# Minibinder variants against osmotically inducible protein C

The target is osmotically inducible protein C from the Bacteroidota/Chlorobiota group.

Target sequence: MASAQGKKVVHIHHGTQNYKTVMTAGRHELLADEPLDQAGMDTGPDPYDYLLMSLGACTAITLKMYADRKKWPVEDIYVEMTHEKAIPSERSDESEASRESGVSGASTQKIDRIEKEILIKGDLDESQLDRMLQISHKCPVNKTLQGTSIEMKASIRKL

Starting binder: QSVADYFKTFDAATTRSRLMDLLDGLSKKERREMIEEVREYIREGAASGGSKLSEEEVRDILDDLPFLFEREYGEEISSQ

The predicted pose of the binder on its target:
């Protein structure tokens, strides 16, 4: 159940089988794991798969909500998500040398690049598709991931 | 900074993209007050002396504004 303060809560349980992990959100149950080459059992998507799937689902839902509000005739929405570590557009060789030293906080750190490819089936024109692309970045998950205002706290205790 | 100064050089796509940036960090009450100022500016765009938005673009952006606000903050506002 969500907390009385409107906090979103999910529950995660890892038992004894590496790395089968049971996850619940409300009444919904899902599995996560690691692939075989990471010593997992491949019983479910890995955590990064879930990151991409959450963003992709948020994108598709946002687009559907928008199309419904506009009464645009969208039949299907397909989203492909990719992630890679990438070096920002242009970098100098001096940045390479600094990164090779590995001693300082080098300015040439790779970034996480996430790309969406969106395919829309429906009788929409080019301006409507351009609008859908603009709206695709307005999903709440997209906003959160792009923001710099994430506070991460943790606590631990023994049962 | 006034709302007019913030938007006066933006095209329609940029305006749509940046509308909610003005609301970052504001309380629920402040957000609702600021959004009404944004509406007023967009609605009166040509009168503010420099808007790059056409009358059609203004109507289109105002039509989208409740969706953008509700999607970001989970709060309904009138479409006025």
């Amino acid at each position: 159940m969500a907390s009385a303060q409107g906090k979103k809560v999910v529950h995660i349980h890892h038992g004894t089988q590496n790395y089968k992990t049971v996850m619940t959100a409300g009444r919904h149950e899902l599995l996560a794991d690691e692939p075989l080459d990471q010593a997992g059992m491949d019983t479910g998507p890995d955590p990064y798969d879930y990151l991409l799937m959450s963003l992709g689902a948020c994108t598709a839902i946002t687009l559907k909500m928008y199309a419904d509000r506009k009464k645009w005739p969208v039949e299907d929405i397909y989203v492909e998500m990719t992630h890679e570590k990438a070096i920002p557009s242009e970098r100098s060789d001096e940045s390479e040398a600094s990164r090779e030293s590995g001693v300082s906080g080098a300015s040439t750190q790779k970034i996480d690049r996430i790309e969406k490819e969106i395919l829309i089936k429906g009788d929409l024109d080019e301006s409507q598709l351009d609008r859908m692309l603009q709206i695709s970045h307005k999903c709440p998950v997209n906003k959160t991931l792009q923001g710099t205002s994430i506070e991460m706290k943790a606590s631990i205790r023994k049962l | 900074q006034s709302v007019a100064d913030y938007f006066k050089t933006f095209d329609a796509a940029t305006t749509r993209s940046r509308l909610m940036d003005l609301l970052d960090g504001l309380s629920k009450k402040e957000r609702r007050e600021m959004i009404e100022e944004v509406r007023e500016y967009i609605r009166e765009g040509a009168a503010s002396g420099g808007s790059k938005l056409s009358e059609e673009e203004v109507r289109d952006i105002l039509d989208d504004l409740p969706f953008l606000f509700e999607r970001e903050y989970g709060e309904e506002i009138s479409s006025q």

All structures here are modeled, so every effect on binding is a prediction, not a measurement.

## Trial 1: R18I and L68K

In the starting binder, Arg18 on helix 2 grazes the target's Lys138, and Leu68 on helix 4 rests against it. With both mutated, predicted binding is far weaker, and the start remains the incumbent. No reliable pose emerges, though a lysine placed beside Lys138 may be repelled.

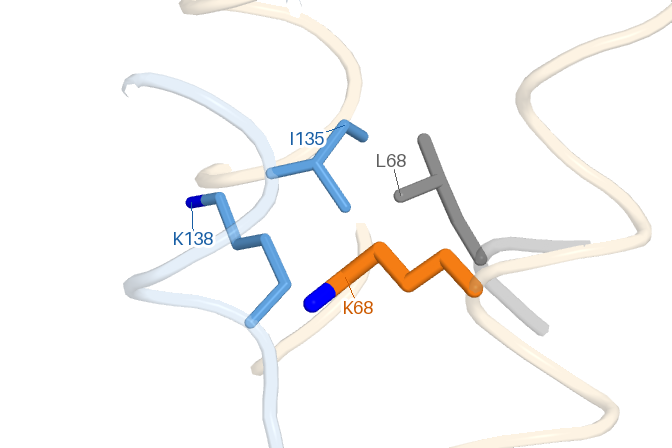
L68K near target Ile135 and Lys138, with the old side chain gray, the new one orange and target residues blue. Dashes in these pictures mark polar contacts in a single prediction; the text goes by what most predictions agree on, which may be fewer bonds.

## Trial 2: F67W, R71E and E72K

Binder Phe67 lies against target Thr62, Met65, Tyr66, Arg69 and Ile135. Binder Arg71 contacts target Thr62, Met65 and Pro140, while Glu72 pairs with target Lys143. Predicted affinity falls sharply. The complex is too uncertain to interpret, but either charge reversal could disrupt polar contacts.

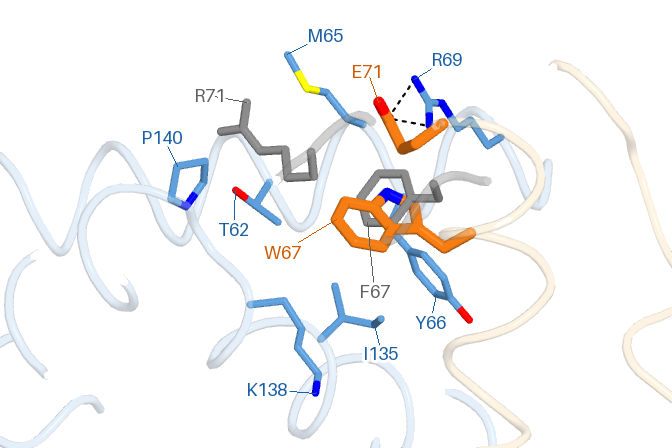
F67W and R71E with target Thr62, Met65, Tyr66, Arg69 and Pro140.

## Trial 3: P66Y and F67W

The same tryptophan now accompanies a mutation of binder Pro66, which skims target Arg69. Predicted binding is stronger, making this the incumbent. Trp67 keeps phenylalanine's partners, the new tyrosine hardly reaches Arg69, and binder Met20 gains contact with target Lys138. Removing proline may steady helix 4, although neither mutation is tested alone.

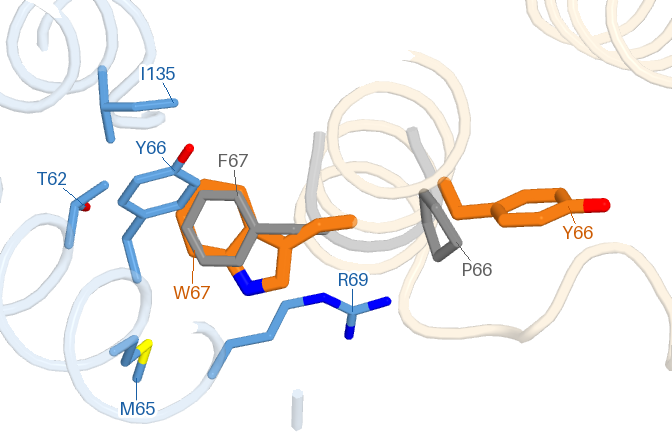
F67W and P66Y beside target Thr62, Met65, Tyr66, Arg69 and Ile135.

## Trial 4: D24L, L68A and Y73E

Binder Asp24, on helix 2, forms salt bridges with target Lys138 and Lys143. Leu68 also meets Lys138, and binder Tyr73 brushes target Ala4. The variant is inferior by the score. Leu24 touches Lys143 and makes a backbone hydrogen bond with it, but Ala68 and Glu73 hold no lasting contacts. The lost bridges and packing probably outweigh new hydrogen bonds from binder Ala13 and Ser17.

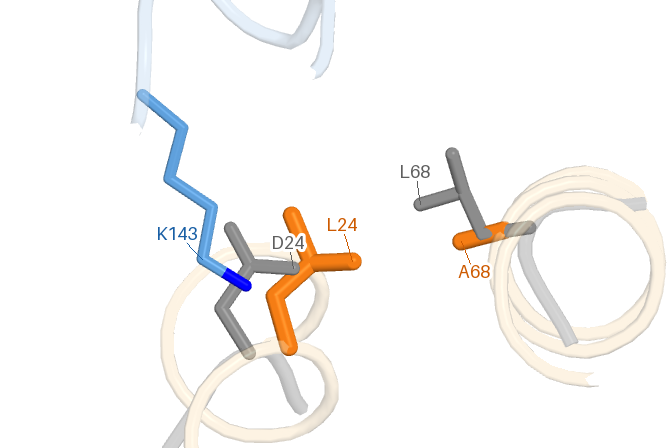
D24L and L68A with target Lys143, the old binder overlaid on the new pose.

## Trial 5: D64I and L68F

Binder Asp64 hydrogen-bonds to target Tyr66 and pairs with Lys70, one helical turn from the binder's Leu68, which leans on target Lys138. Replacing both is predicted to diminish binding greatly. Without a dependable pose, lost polar bonds and crowding by phenylalanine are only possible explanations.

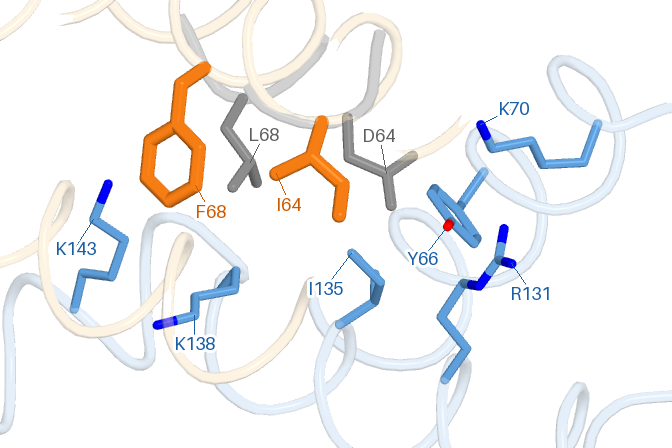
D64I and L68F overlaid on the earlier pose, near target Tyr66, Lys70, Arg131 and Lys138.

## Trial 6: M20S and Y66A

Binder Met20 sits against target Ile135 and Lys138, while the binder's Tyr66 only grazes target Arg69. Predicted affinity rises, and both mutations are kept. Ser20 hydrogen-bonds to target Arg131, whose salt bridge shifts from binder Asp60 to Asp64. Ala66 makes no steady contact, and binder Asp63 loses target Lys70. A small polar residue may suit position 20, though alanine could also help by favoring the helix.

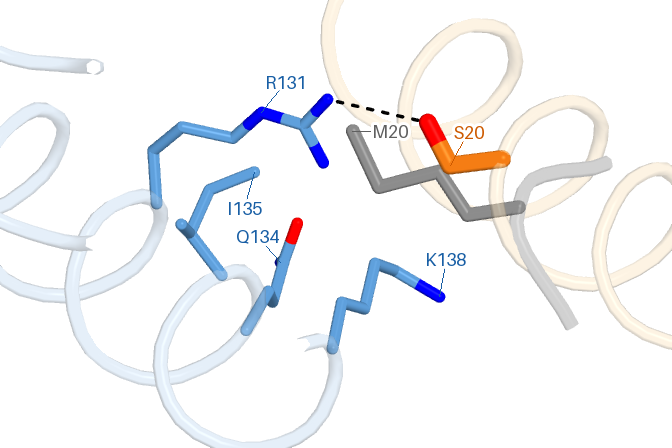
M20S among target Arg131, Gln134, Ile135 and Lys138.

## Trial 7: S20Q and D60Q

Glutamines replace binder Ser20, bonded to target Arg131, and binder Asp60, paired with target Lys70. Predicted binding is greatly reduced. Gln20 retains the hydrogen bond and touches target Lys138, while Gln60 trades a salt bridge for a hydrogen bond. Losing a negative charge against this basic surface is a plausible cost.

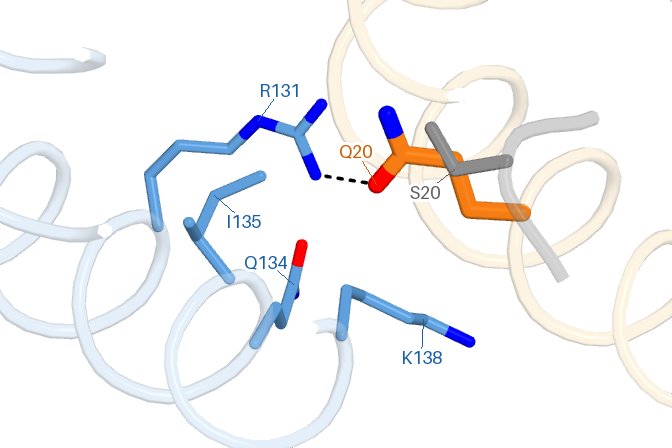
S20Q with target Arg131, Gln134, Ile135 and Lys138.

## Trial 8: D21W, D24Q and E72A

These binder acids pair with target lysines: Asp21 with Lys138, Glu72 with Lys143, and Asp24 with both. The variant is far inferior by the score. It cannot be placed with confidence, perhaps because both lysines lose their charged partners at once.

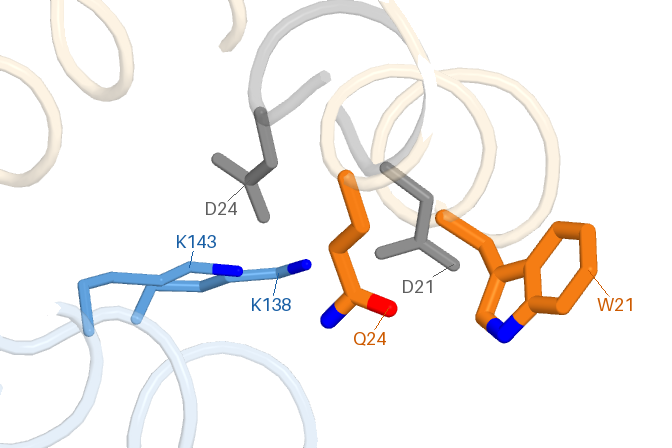
D24Q and D21W beside target Lys138 and Lys143.

## Trial 9: R31K, E56A and W67F

Binder Arg31, on helix 3, lies near the like-charged target Lys143, and binder Glu56 has no steady partner. Trp67 covers target Met65, Tyr66, Arg69 and Ile135. Together the mutations are predicted to boost binding, giving a new incumbent. Lys31 stays near Lys143, and Ala56 remains out of contact. Phe67 exchanges Ile135 for target Thr62, against which binder Arg71 also packs. The smaller ring may fit better here, but its share of the gain is unknown.

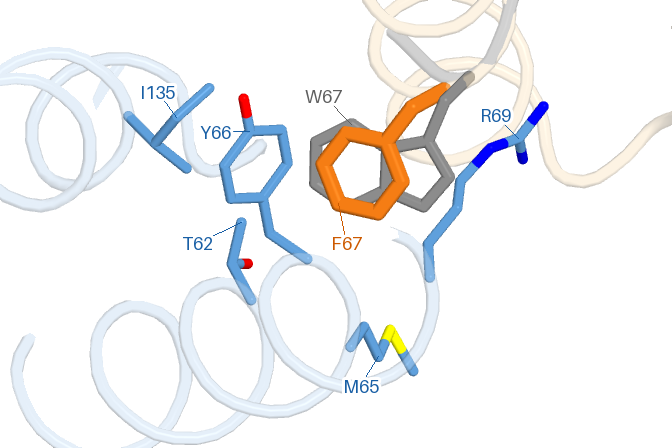
W67F against target Thr62, Met65, Tyr66, Arg69 and Ile135.

## Trial 10: S20L, G50D and E70I

Binder Ser20 contacts target Arg131 and Lys138, Gly50 sits in a binder loop without a partner, and Glu70 pairs with target Arg69. Predicted binding is essentially unchanged, so the incumbent stays. Leu20 keeps only Lys138, Asp50 finds no partner, and Ile70 scarcely reaches Arg69. New bridges from binder Asp60 and Asp63 to target Arg131 and Lys70, respectively, may compensate.

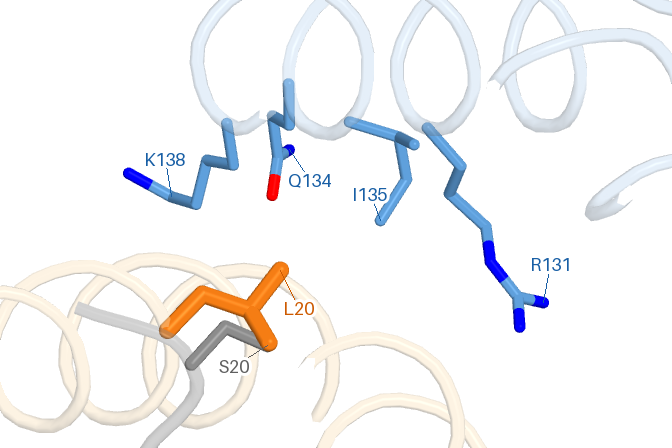
S20L near target Arg131, Gln134, Ile135 and Lys138.

## Trial 11: R16W, K31E and F67M

Binder Arg16 rests on target Arg131, Lys31 neighbors target Lys143, and Phe67 spans target Thr62, Met65, Tyr66 and Arg69. Predicted affinity falls steeply. Trp16 adds contacts with target Gln134 and Ile135, and Glu31 pairs with Lys143. However, Met67 loses Thr62, binder Ser20 loses its bond to Arg131, and binder Asp21 and Asp24 each lose a salt bridge. The gains seem to come at the expense of more useful contacts.

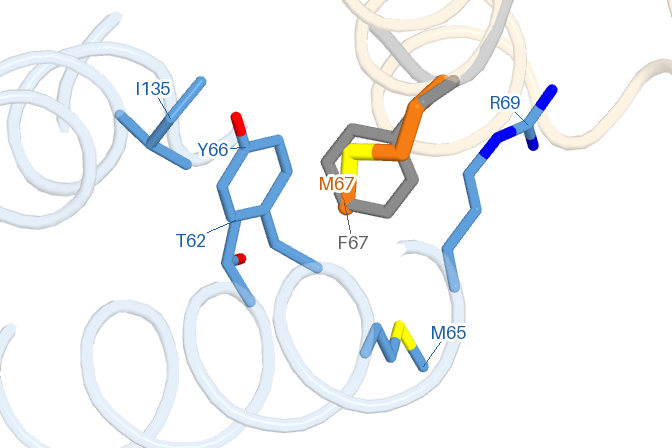
F67M with target Thr62, Met65, Tyr66, Arg69 and Ile135.

## Trial 12: D21E and D63P

Binder Asp21 pairs with target Lys138, and Asp63 with target Arg69. After these mutations, predicted binding is much weaker. Glu21 preserves its bridge, whereas Pro63 only brushes Arg69. Proline is the likelier culprit, since it removes a charge and cannot donate the backbone hydrogen bond a helix uses.

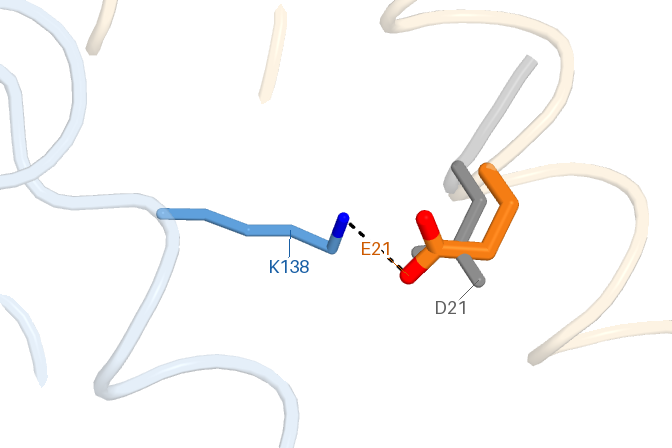
D21E beside target Lys138.

## Trial 13: D24V and D60P

Binder Asp24 bridges target Lys138 and Lys143, while Asp60 pairs with target Lys70. This combination is far inferior by the score. Val24 still touches both its lysines without balancing their charge, Pro60 skims Lys70, and binder Ser20 loses its bond to target Arg131. Lost salt bridges and strain in helix 4 may both contribute.

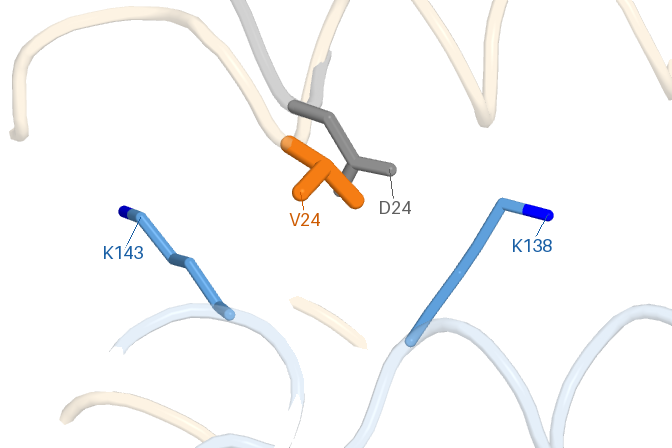
D24V with target Lys138 and Lys143.

## Trial 14: S20E and D21Y

Binder Ser20 hydrogen-bonds to target Arg131, and its neighbor Asp21 pairs with target Lys138. Mutating both reduces predicted binding. Glu20 bridges Arg131 and Lys138, but Tyr21 has no lasting contact and binder Asp24 loses its bridge to Lys138. An acid at position 20 apparently does not make up for the original arrangement.

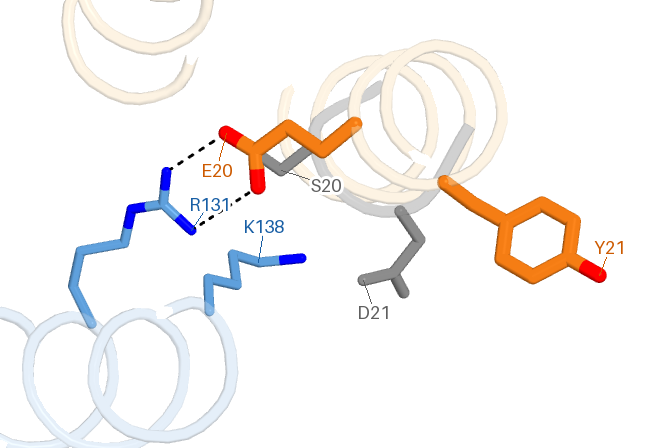
S20E and D21Y near target Arg131 and Lys138.

## Trial 15: R16M and D60T

Binder Arg16 sits near the positive charges of target Lys70 and Arg131, and binder Asp60 pairs with that lysine. Predicted affinity falls. Met16 still rests on Arg131, but Thr60 hardly reaches Lys70 and binder Ser20 loses its hydrogen bond. These losses may outweigh any relief from repulsion, even though binder Asp63 picks up Lys70.

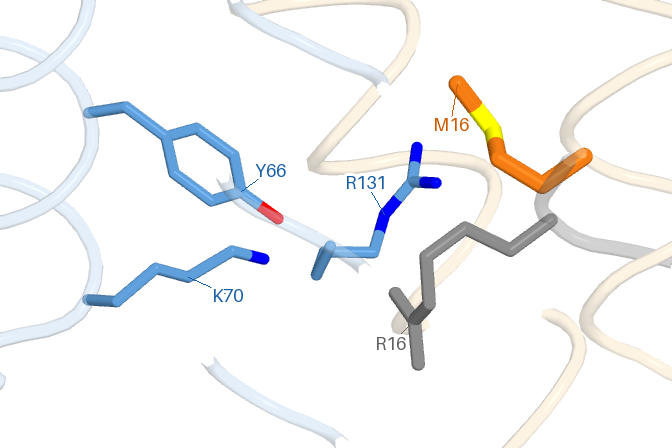
R16M with target Tyr66, Lys70 and Arg131.

## Trial 16: D64S and E70D

Binder Asp64 engages target Tyr66, Lys70 and Arg131, while Glu70 pairs with target Arg69. The mutations are predicted to diminish binding severely. Ser64 keeps only the hydrogen bond to Tyr66, and the shorter Asp70 loses Arg69. Binder Asp60 and Asp63 form substitute bridges, apparently not enough. Because trial 10 tolerates losing Glu70, suspicion falls mainly on D64S.

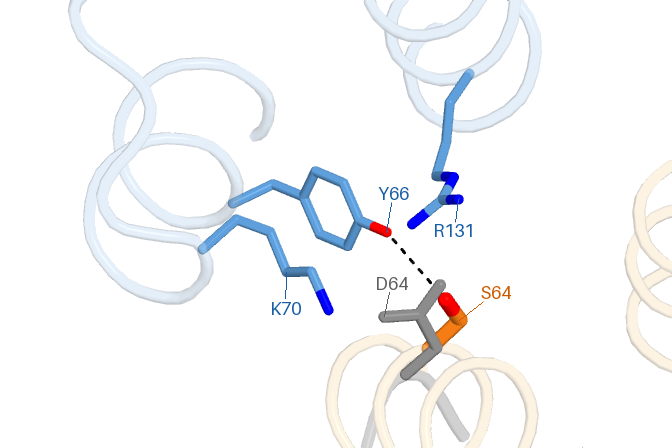
D64S among target Tyr66, Lys70 and Arg131.

## Trial 17: D63L and R71P

Binder Asp63 pairs with target Arg69, and binder Arg71 hydrogen-bonds to target Thr62 while lying against Met65 and Pro140. Predicted binding is far weaker. No trustworthy pose results, but proline could distort helix 4 as well as remove arginine's contacts.

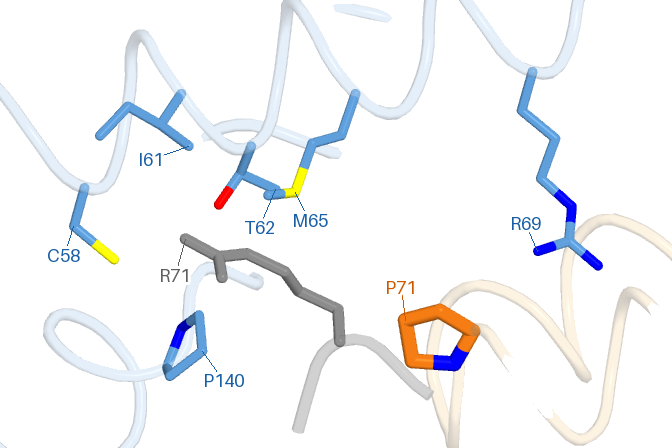
R71P overlaid on the earlier pose, near target Cys58, Ile61, Thr62, Met65 and Pro140.

## The resulting design

The trial 9 variant is the best overall, with far stronger predicted binding than the start. It differs by M20S, R31K, E56A and P66A, with position 67 back at phenylalanine.

Final sequence: QSVADYFKTFDAATTRSRLSDLLDGLSKKEKREMIEEVREYIREGAASGGSKLSEAEVRDILDDLAFLFEREYGEEISSQ

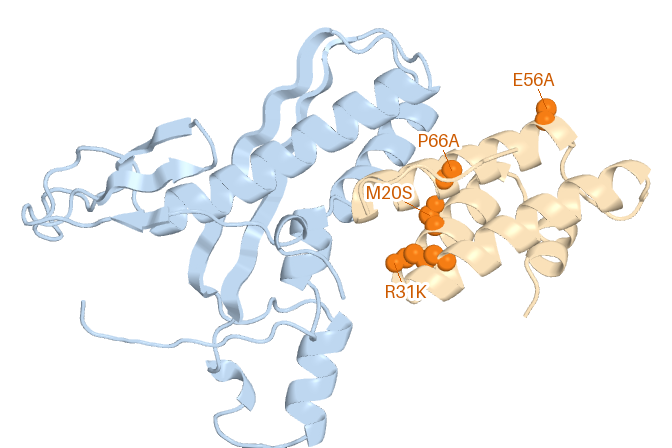
The final complex, with the target pale blue, the binder pale orange and side chains that differ from the start as orange spheres.

## What this target wants from a binder

The predictions favor an acidic face against the target's Arg69, Lys70, Arg131, Lys138 and Lys143. The binder supplies Asp21 and Asp24 on helix 2, and Asp60, Asp63, Asp64 and Glu72 on helix 4. Glu70 appears more dispensable.

For packing, they favor an aromatic ring at binder position 67 against target Met65 and Tyr66, leucine at 68 beside target Lys138, and arginine at 71 reaching target Thr62 and Pro140. Serine suits binder position 20, though a variant with leucine does about as well.

The predictions argue against prolines in helix 4, added positive charge beside target lysines, and giving up the interface aspartates, even where contacts appear elsewhere. Every trial combines mutations, so these preferences for single positions remain inferences.